# A nanobody against a deazaflavin-dependent oxidoreductase

The surface covered by this nanobody combines a leucine- and methionine-rich helix, neighbouring strands, a loop carrying an arginine, and the start of a second helix. It belongs to a nitroreductase family deazaflavin-dependent oxidoreductase from an Actinomycetes bacterium.

Target sequence: MTADGTRRYIRPGSLVTRVGNPLMKMLGFAPTLAVRGRKSGAWRTTPVMPLKMGKVTYLVSPRGETDWVRNLRAAGEGELRRFTRPRAFRAAEVPPADRTRFVDAYKRRWARAGPIKQQFDKLPDPTDHPVFQLTFR

Starting nanobody: QVQLVESGGGLVQPGGSLRLSCVASGFDDGPYISNWFRQAPGKEREFVAGVLAGFDYTYYADSVKGRFTVSRDDAKNTVYLQMNSLKPEDTGVYYCKREYKGRGRTLWGQGTQVTVSS

Modelled complex:
């Protein structure tokens, strides 16, 4: 970066160029999950890749027991934000014994991508991945 | 608006370790990519390491792979750079950058000095 940001310069073959473009595309594609923070009460956001099974939408956590999982469990509700139209929902957590079929479906749909696949490789037991069923309002 | 503040820099011997913090203050502006850059005197700012927040995908410049680790604490809205096995060539001002989804908002911190002196 050779200027104060008014001039675009990307060095050919730089790691930022080769990695940043696919990652920005993934970030742009993924809906944003918004949930109230359990401690702060403020909106907390994270990108998610929802799983549709029939007409029902599920959230699966590839990283396991994350802050958004704990916040969603506590709040029981949140929003999926995409473009300009947030969709509010209530969440029901799927019992651990029933997680496997949702985790398997999620992996078939999304775990061909590098970041998501890597997280399942690090946490291979399907029962370690929280799952929520969403009911939209 | 979100503001970024780096901390944790200092003077360290070769082979030593430092942990840099990049704290975002203010309202949560959504999903982001966070990158660390460094700049030595008289040189261009160079990429060091980064993370795609939420998916926790991390990536590193070849010169720091195996020595540096990026991590996050979502509750504190903080991104860390753990720097181990430091070398004199790691000396410079380290900057964090955040690129938020949506309106293309890009933020830079003020930088924190890291000096590795033999």
């Amino acid at each position: 970066m050779t200027a104060d940001g008014t001039r675009r310069y990307i060095r050919p073959g730089s790691l930022v160029t080769r990695v940043g473009n696919p990652l920005m595309k993934m970030l742009g594609f993924a809906p944003t999950l918004a949930v109230r923070g359990r401690k702060s009460g403020a909106w907390r956001t994270t990108p998610v890749m929802p799983l549709k099974m029939g007409k029902v939408t599920y959230l699966v956590s590839p990283r396991g027991e994350t802050d958004w999982v704990r916040n969603l469990r506590a709040a029981g509700e949140g929003e999926l934000r995409r473009f300009t139209r947030p969709r509010a929902f209530r969440a029901a957590e799927v019992p651990p014994a029933d997680r496997t079929r949702f985790v398997d479906a999620y992996k078939r749909r999304w775990a061909r991508a590098g970041p998501i696949k890597q997280q399942f490789d690090k946490l291979p037991d399907p029962t370690d991945h929280p799952v929520f069923q969403l009911t939209f309002r | 608006q979100v503001q970024l503040v780096e901390s944790g820099g200092g003077l360290v011997q070769p082979g030593g370790s430092l942990r840099l913090s990049c704290v975002a203050s203010g309202f949560d502006d959504g999903p982001y990519i966070s990158n660390w850059f460094r700049q030595a005197p008289g040189k261009e700012r160079e990429f060091v390491a980064g993370v795609l927040a939420g998916f926790d995908y991390t990536y590193y410049a070849d010169s720091v792979k195996g020595r540096f680790t990026v991590s996050r604490d979502d509750a504190k809205n903080t991104v860390y750079l753990q720097m181990n096995s430091l070398k004199p060539e790691d000396t410079g001002v380290y900057y964090c950058k955040r690129e938020y989804k949506g309106r293309g908002r890009t933020l830079w911190g003020q930088g924190t000095q890291v000096t590795v002196s033999s």

All structures and changes in binding described here were computed, and none was measured. Residues are numbered sequentially along each chain, not by an antibody scheme. Each mutant was built from the current lead, initially the starting design, and compared with it.

## The loops facing the target's Pro115 and Pro47

The first mutant was Y57K, in CDR2, where the binder's tyrosine lay against the target's Leu23, Pro115 and Gln118. It was predicted to destabilize the complex severely, and no reliable binding mode emerged. Lysine probably put a charge against a largely nonpolar surface, with little to repay the cost of stripping away its water.

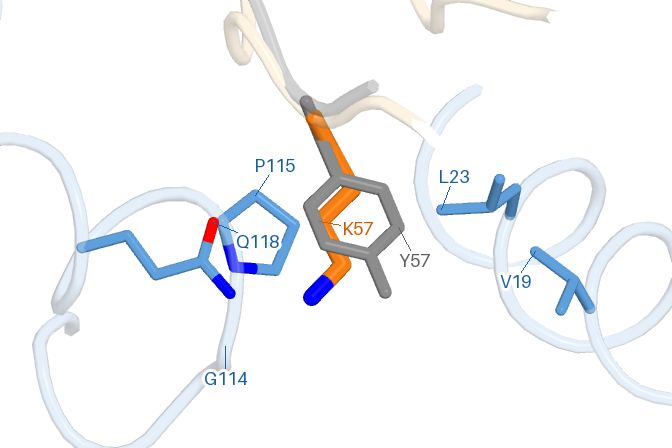
Y57K laid onto the starting pose near the target's Leu23, Pro115 and Gln118, with the old side chain gray, the new one orange and target residues blue. Dashes in these pictures mark polar contacts in a single prediction; the text follows the consensus of the predictions, so the two can differ.

P31A/G54A altered both CDR1 and CDR2. The binder's Pro31 rested on the target's Leu27, Thr32, Thr46 and Pro47, while its Gly54 made a backbone hydrogen bond to the target's Arg63. The prediction was a large loss of stability, with the nanobody's placement left uncertain. Proline restricts a backbone and glycine frees it, so either replacement could have reshaped its loop.

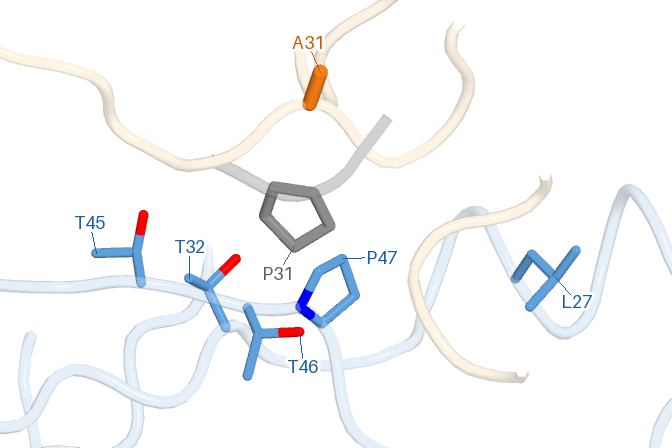
P31A beside the target's Leu27, Thr32, Thr46 and Pro47.

Y57L returned to the binder tyrosine that touched the target's Leu23, Pro115 and Gln118. This mutant was predicted to stabilize the complex and became the current lead. The leucine touched only the target's Pro115, and the nanobody shifted: its Ile33 reached the target's Leu27 and its Leu52 the target's Met26. Some contacts went, including a hydrogen bond from the binder's Asp28 to the target's Thr45. A smaller, still hydrophobic side chain may have let the loops settle better on the helix.

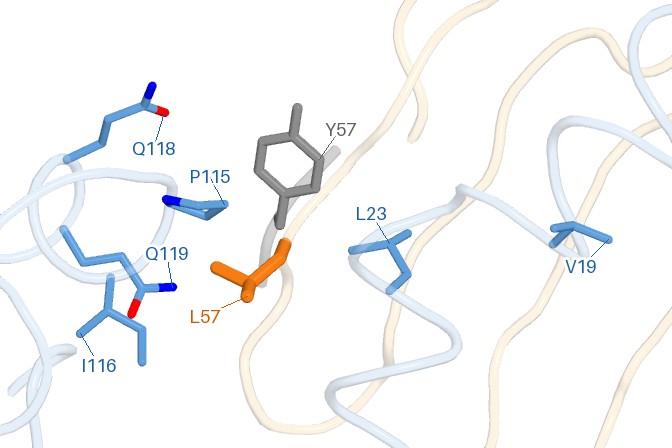
Y57L near the target's Leu23, Pro115, Ile116 and Gln118.

Next came F55L/Y59N. In the current lead, Phe55 spread across the target's Met26, Ala30, Pro47, Val48 and Met49, and Tyr59 lay on the target's Pro22 and Leu23. A large stabilization was predicted, and both replacements were carried forward. Leu55 kept the target's Pro47, Val48 and Met49, along with a backbone hydrogen bond to its Gln119, while Asn59 retained only Leu23. Leucine may fit this hydrophobic patch more easily than a rigid ring, but the contacts alone did not explain the gain, and neither replacement was tested singly.

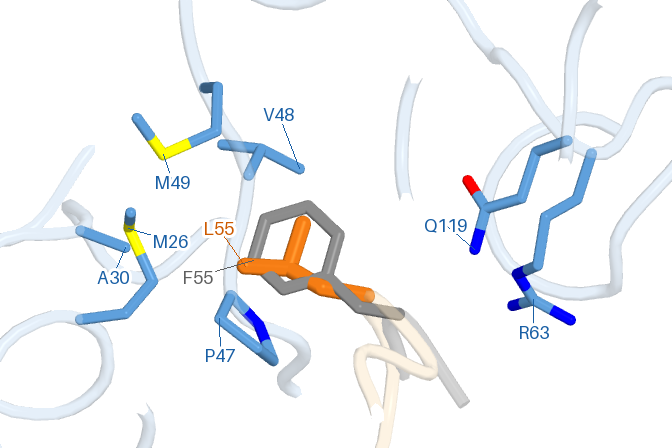
F55L among the target's Met26, Pro47, Val48, Met49 and Gln119.

## The helix around the target's Leu23 and its flanks

L52R/T58I/K101F reached across CDR2 and CDR3. The binder's Leu52 sat on the target's Met26 and Leu27, and its Thr58 only grazed Leu23 and Pro115. Its Lys101 leaned on the target's Leu27 and hydrogen-bonded to the backbone of Ala30. Together the replacements were predicted to destabilize the complex greatly, leaving no trustworthy model of the interface. Arginine on a hydrophobic helix face was one plausible cause, and phenylalanine's inability to make the lysine's hydrogen bond was another.

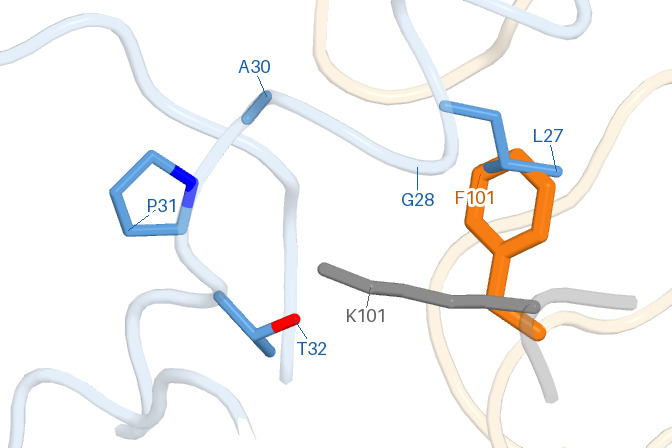
K101F laid onto the current lead's pose beside the target's Leu27, Gly28 and Ala30.

In D56N/N59Y, the binder exchanged Asp56, which formed a salt bridge with the target's Arg63, and Asn59, which touched the target's Leu23. Predicted stability was essentially unchanged, so the current lead stayed. Asn56 still lay against Arg63 and gained a backbone hydrogen bond to the target's Gln119. The restored tyrosine covered the target's Gly20 through Leu23 and hydrogen-bonded to the Gly20 backbone. These gains may have offset the lost salt bridge, or neither position may have mattered much.

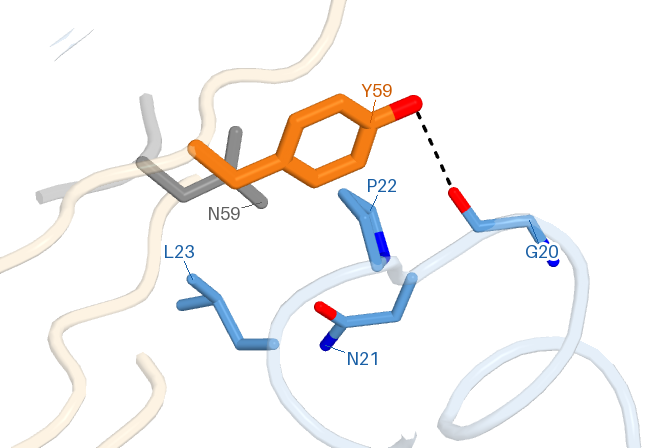
N59Y against the target's Gly20, Asn21, Pro22 and Leu23.

I33V/D56N/N59Y repeated those replacements at the binder's Arg63-facing aspartate and Leu23-facing asparagine, and also shortened its Ile33, which lay on the target's Leu23, Met24 and Leu27. This combination was predicted to stabilize the complex, and it became the current lead. Val33 kept the isoleucine's partners, Asn56 stayed against Arg63, and Tyr59 covered the target's Asn21, Pro22 and Leu23. A hydrogen bond also appeared between the binder's Asn35 and the target's Asn21. Comparison with the preceding mutant pointed to valine as the difference, at least in this background, perhaps because less bulk allowed a closer approach to the helix.

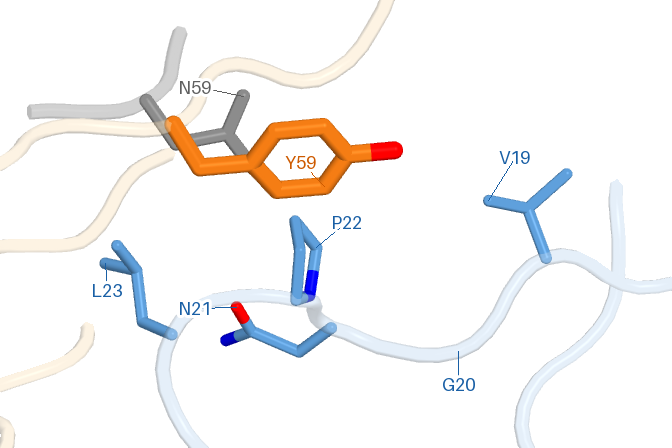
N59Y, within I33V/D56N/N59Y, beside the target's Asn21, Pro22 and Leu23.

L52E placed an acid where the binder's leucine nestled among the target's Leu23, Met26 and Leu27. The predicted destabilization was large, and the nanobody could no longer be docked with confidence. Those hydrophobic side chains offer a carboxylate no partner, so burying a charge there was the likely problem.

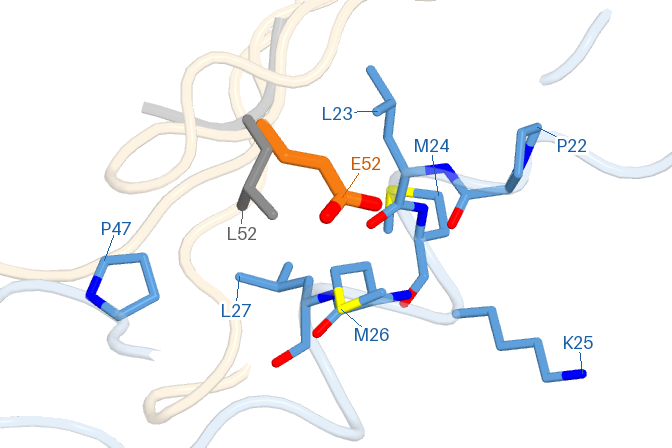
L52E laid onto the current lead's pose among the target's Leu23, Met26 and Leu27.

G50H/Y100L changed binder residues at the margin of contact: Gly50 just brushed the target's Leu23, and Tyr100 its Leu27. The pair was predicted to destabilize the complex substantially. His50 met Leu23 and hydrogen-bonded to the target's Asn21, while Leu100 remained peripheral. However, the nanobody moved, and its Asn35 lost the bond to Asn21. The histidine may have wedged into space needed for close approach, although the replacement at position 100 could also have contributed.

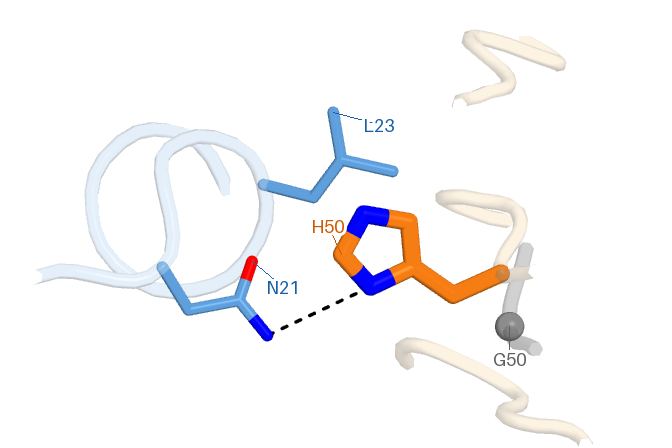
G50H next to the target's Asn21 and Leu23.

L57Y put the original tyrosine back in place of the binder leucine that now rested on the target's Pro115 and Ile116. The complex was predicted to be far less stable, and no convincing pose was found. The starting design had accommodated this ring, so the rearranged interface had probably left less room for it.

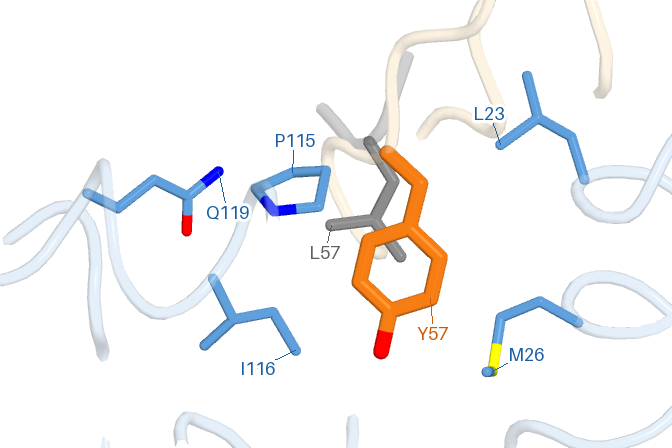
L57Y laid onto the current lead's pose near the target's Pro115, Ile116 and Gln119.

With V33L, the binder gained bulk at the valine touching the target's Leu23, Met24 and Leu27. The replacement was predicted to destabilize the complex, though less drastically than L57Y. Leucine kept Leu23 and Met24 but lost Leu27. Valine and isoleucine, which both branch close to the backbone, had each reached Leu27, suggesting that shape mattered as well as size.

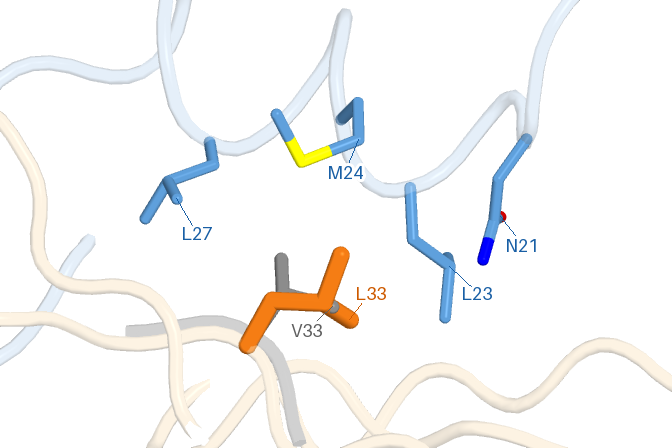
V33L facing the target's Leu23, Met24 and Leu27.

## From the target's Arg63 across the strands to the helix

G54A, this time alone, added a methyl group to the binder glycine whose backbone hydrogen-bonded to the target's Arg63. A severe destabilization was predicted, without a dependable binding mode. Alanine has the same backbone groups, so the loop probably needed either a conformation that favors glycine or the space it leaves. This replacement could by itself have accounted for the result with P31A/G54A.

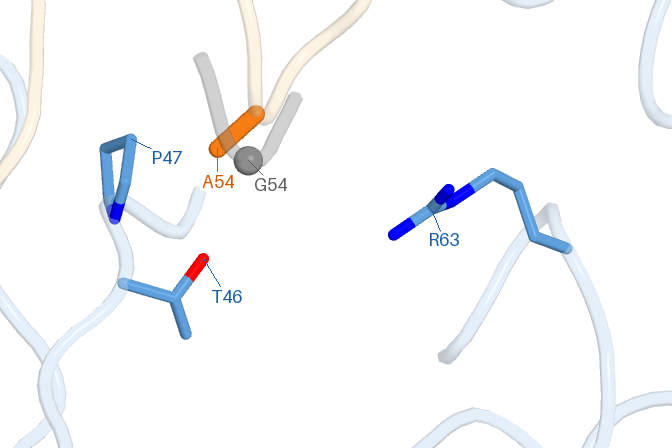
G54A near the target's Thr46, Pro47 and Arg63.

Y32R/V51A involved the binder's Tyr32 and Val51, which made only glancing contact with the target's Leu27 and Leu23, respectively. The mutant was predicted to destabilize the complex sharply and could not be placed reliably. Such light contacts did not explain the result. Either residue may have been supporting the neighbouring binder side chains at positions 33 and 52.

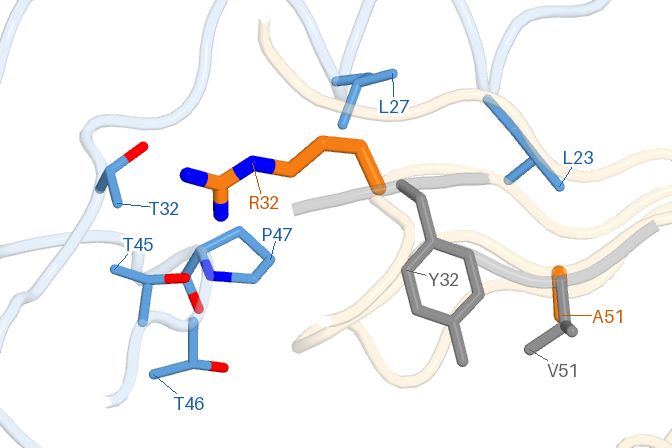
Y32R/V51A laid onto the current lead's pose near the target's Leu23, Leu27 and Pro47.

L52I/G54S/Y59L was confined to CDR2. The binder's Leu52 touched the target's Leu23, Met26 and Leu27, its Gly54 bonded to Arg63, and its Tyr59 covered Asn21 through Leu23. Predicted stability fell steeply, and the arrangement of the partners became uncertain. Given the behavior of alanine at position 54, serine was a reasonable suspect, so this mutant said little about isoleucine at 52 or leucine at 59.

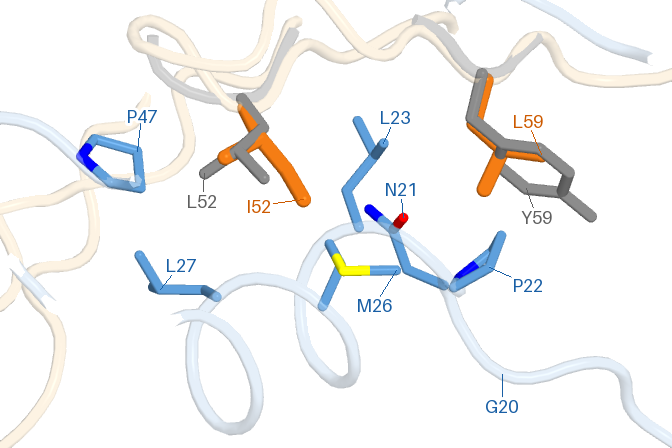
Y59L and L52I laid onto the current lead's pose along the target's Asn21, Pro22, Leu23, Met26 and Leu27.

L52R was then tried singly, replacing the binder leucine held by the target's Leu23, Met26 and Leu27. It was predicted to destabilize the complex greatly, with no credible pose. Both charges had now fared badly here, which suggested a need for a nonpolar side chain. The arginine may also have been enough to explain the earlier L52R/T58I/K101F result.

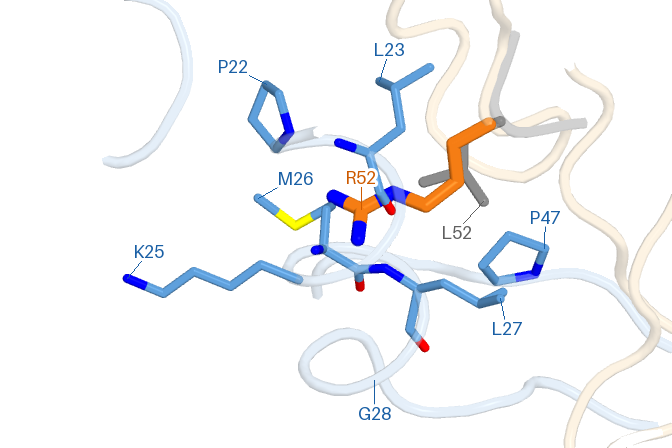
L52R laid onto the current lead's pose among the target's Leu23, Met26 and Leu27.

P31L/Y100V paired replacements of the binder's Pro31, now against the target's Thr32 and Pro47, and its Tyr100, which skimmed the target's Leu27. The outcome was a large predicted destabilization, and the binding mode was unresolved. Losing the proline may have loosened CDR1, or the tyrosine may have been bracing CDR3. Neither position was ever changed alone, so the cause stayed open.

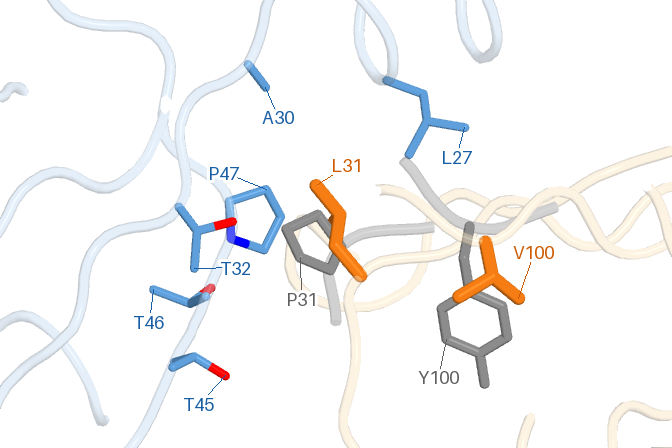
P31L/Y100V near the target's Leu27, Thr32 and Pro47.

G50D/L52G added an acid at the binder's Gly50, barely within reach of the target's Leu23, and removed the Leu52 side chain from the target's Leu23, Met26 and Leu27. The complex was predicted to lose much of its stability, and no well-defined pose remained. The mutant gave up hydrophobic contact and brought a charge near the same helix, and either could have been costly.

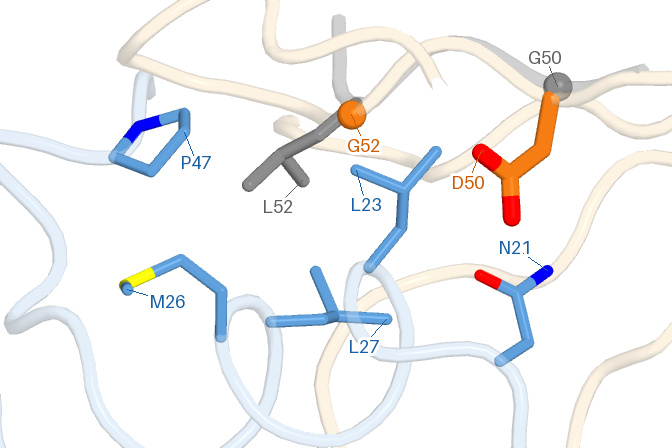
L52G and G50D laid onto the current lead's pose near the target's Asn21, Leu23, Met26 and Leu27.

## The interface as a whole

The best design was the lead established by I33V/D56N/N59Y. With Tyr59 restored, it differed from the start by I33V/F55L/D56N/Y57L. It had a confidently modelled interface and was predicted to form a far more stable complex than the starting nanobody.

Final nanobody: QVQLVESGGGLVQPGGSLRLSCVASGFDDGPYVSNWFRQAPGKEREFVAGVLAGLNLTYYADSVKGRFTVSRDDAKNTVYLQMNSLKPEDTGVYYCKREYKGRGRTLWGQGTQVTVSS

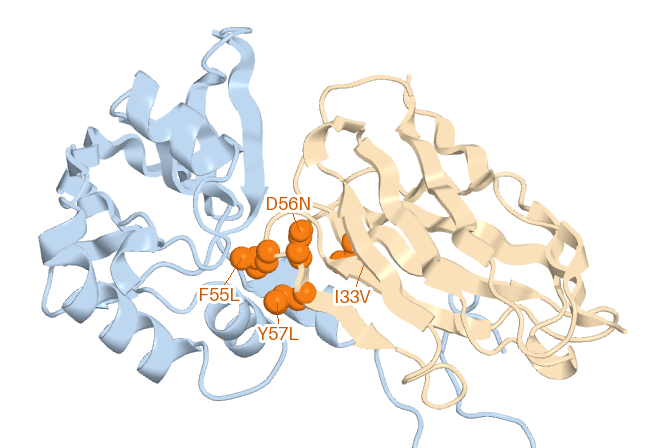
The whole final complex, with the target pale blue, the binder pale orange and side chains that differ from the start shown as orange spheres.

The predictions favor compact hydrophobic side chains at the centre of this interface. On the binder, that means valine at 33 and leucine at 52 against the target's helix from Leu23 to Leu27, and leucine at 57 against its Pro115 and Ile116. Leucine at 55, on the target's Pro47 and Met49, fits the pattern, though its benefit was seen only alongside another replacement.

They also favor keeping the binder's Gly54, whose backbone meets the target's Arg63. In the final model, the binder's Asp74 formed a salt bridge with that arginine, its Asn35 bonded to the target's Asn21, and its Lys101 bonded to Ala30 and Thr32, but none of these residues was tested alone. Binder positions 56 and 59 appeared more tolerant, with Asp56 and Asn59 together doing about as well as Asn56 and Tyr59.

The predictions argue against charge at binder positions 52 and 57, a side chain at 54, leucine at 33 and a return to tyrosine at 57. More tentatively, they favor leaving the binder's Pro31, Tyr32, Gly50, Val51 and Tyr100 in place, since every mutant that changed one of them was predicted to be much less stable.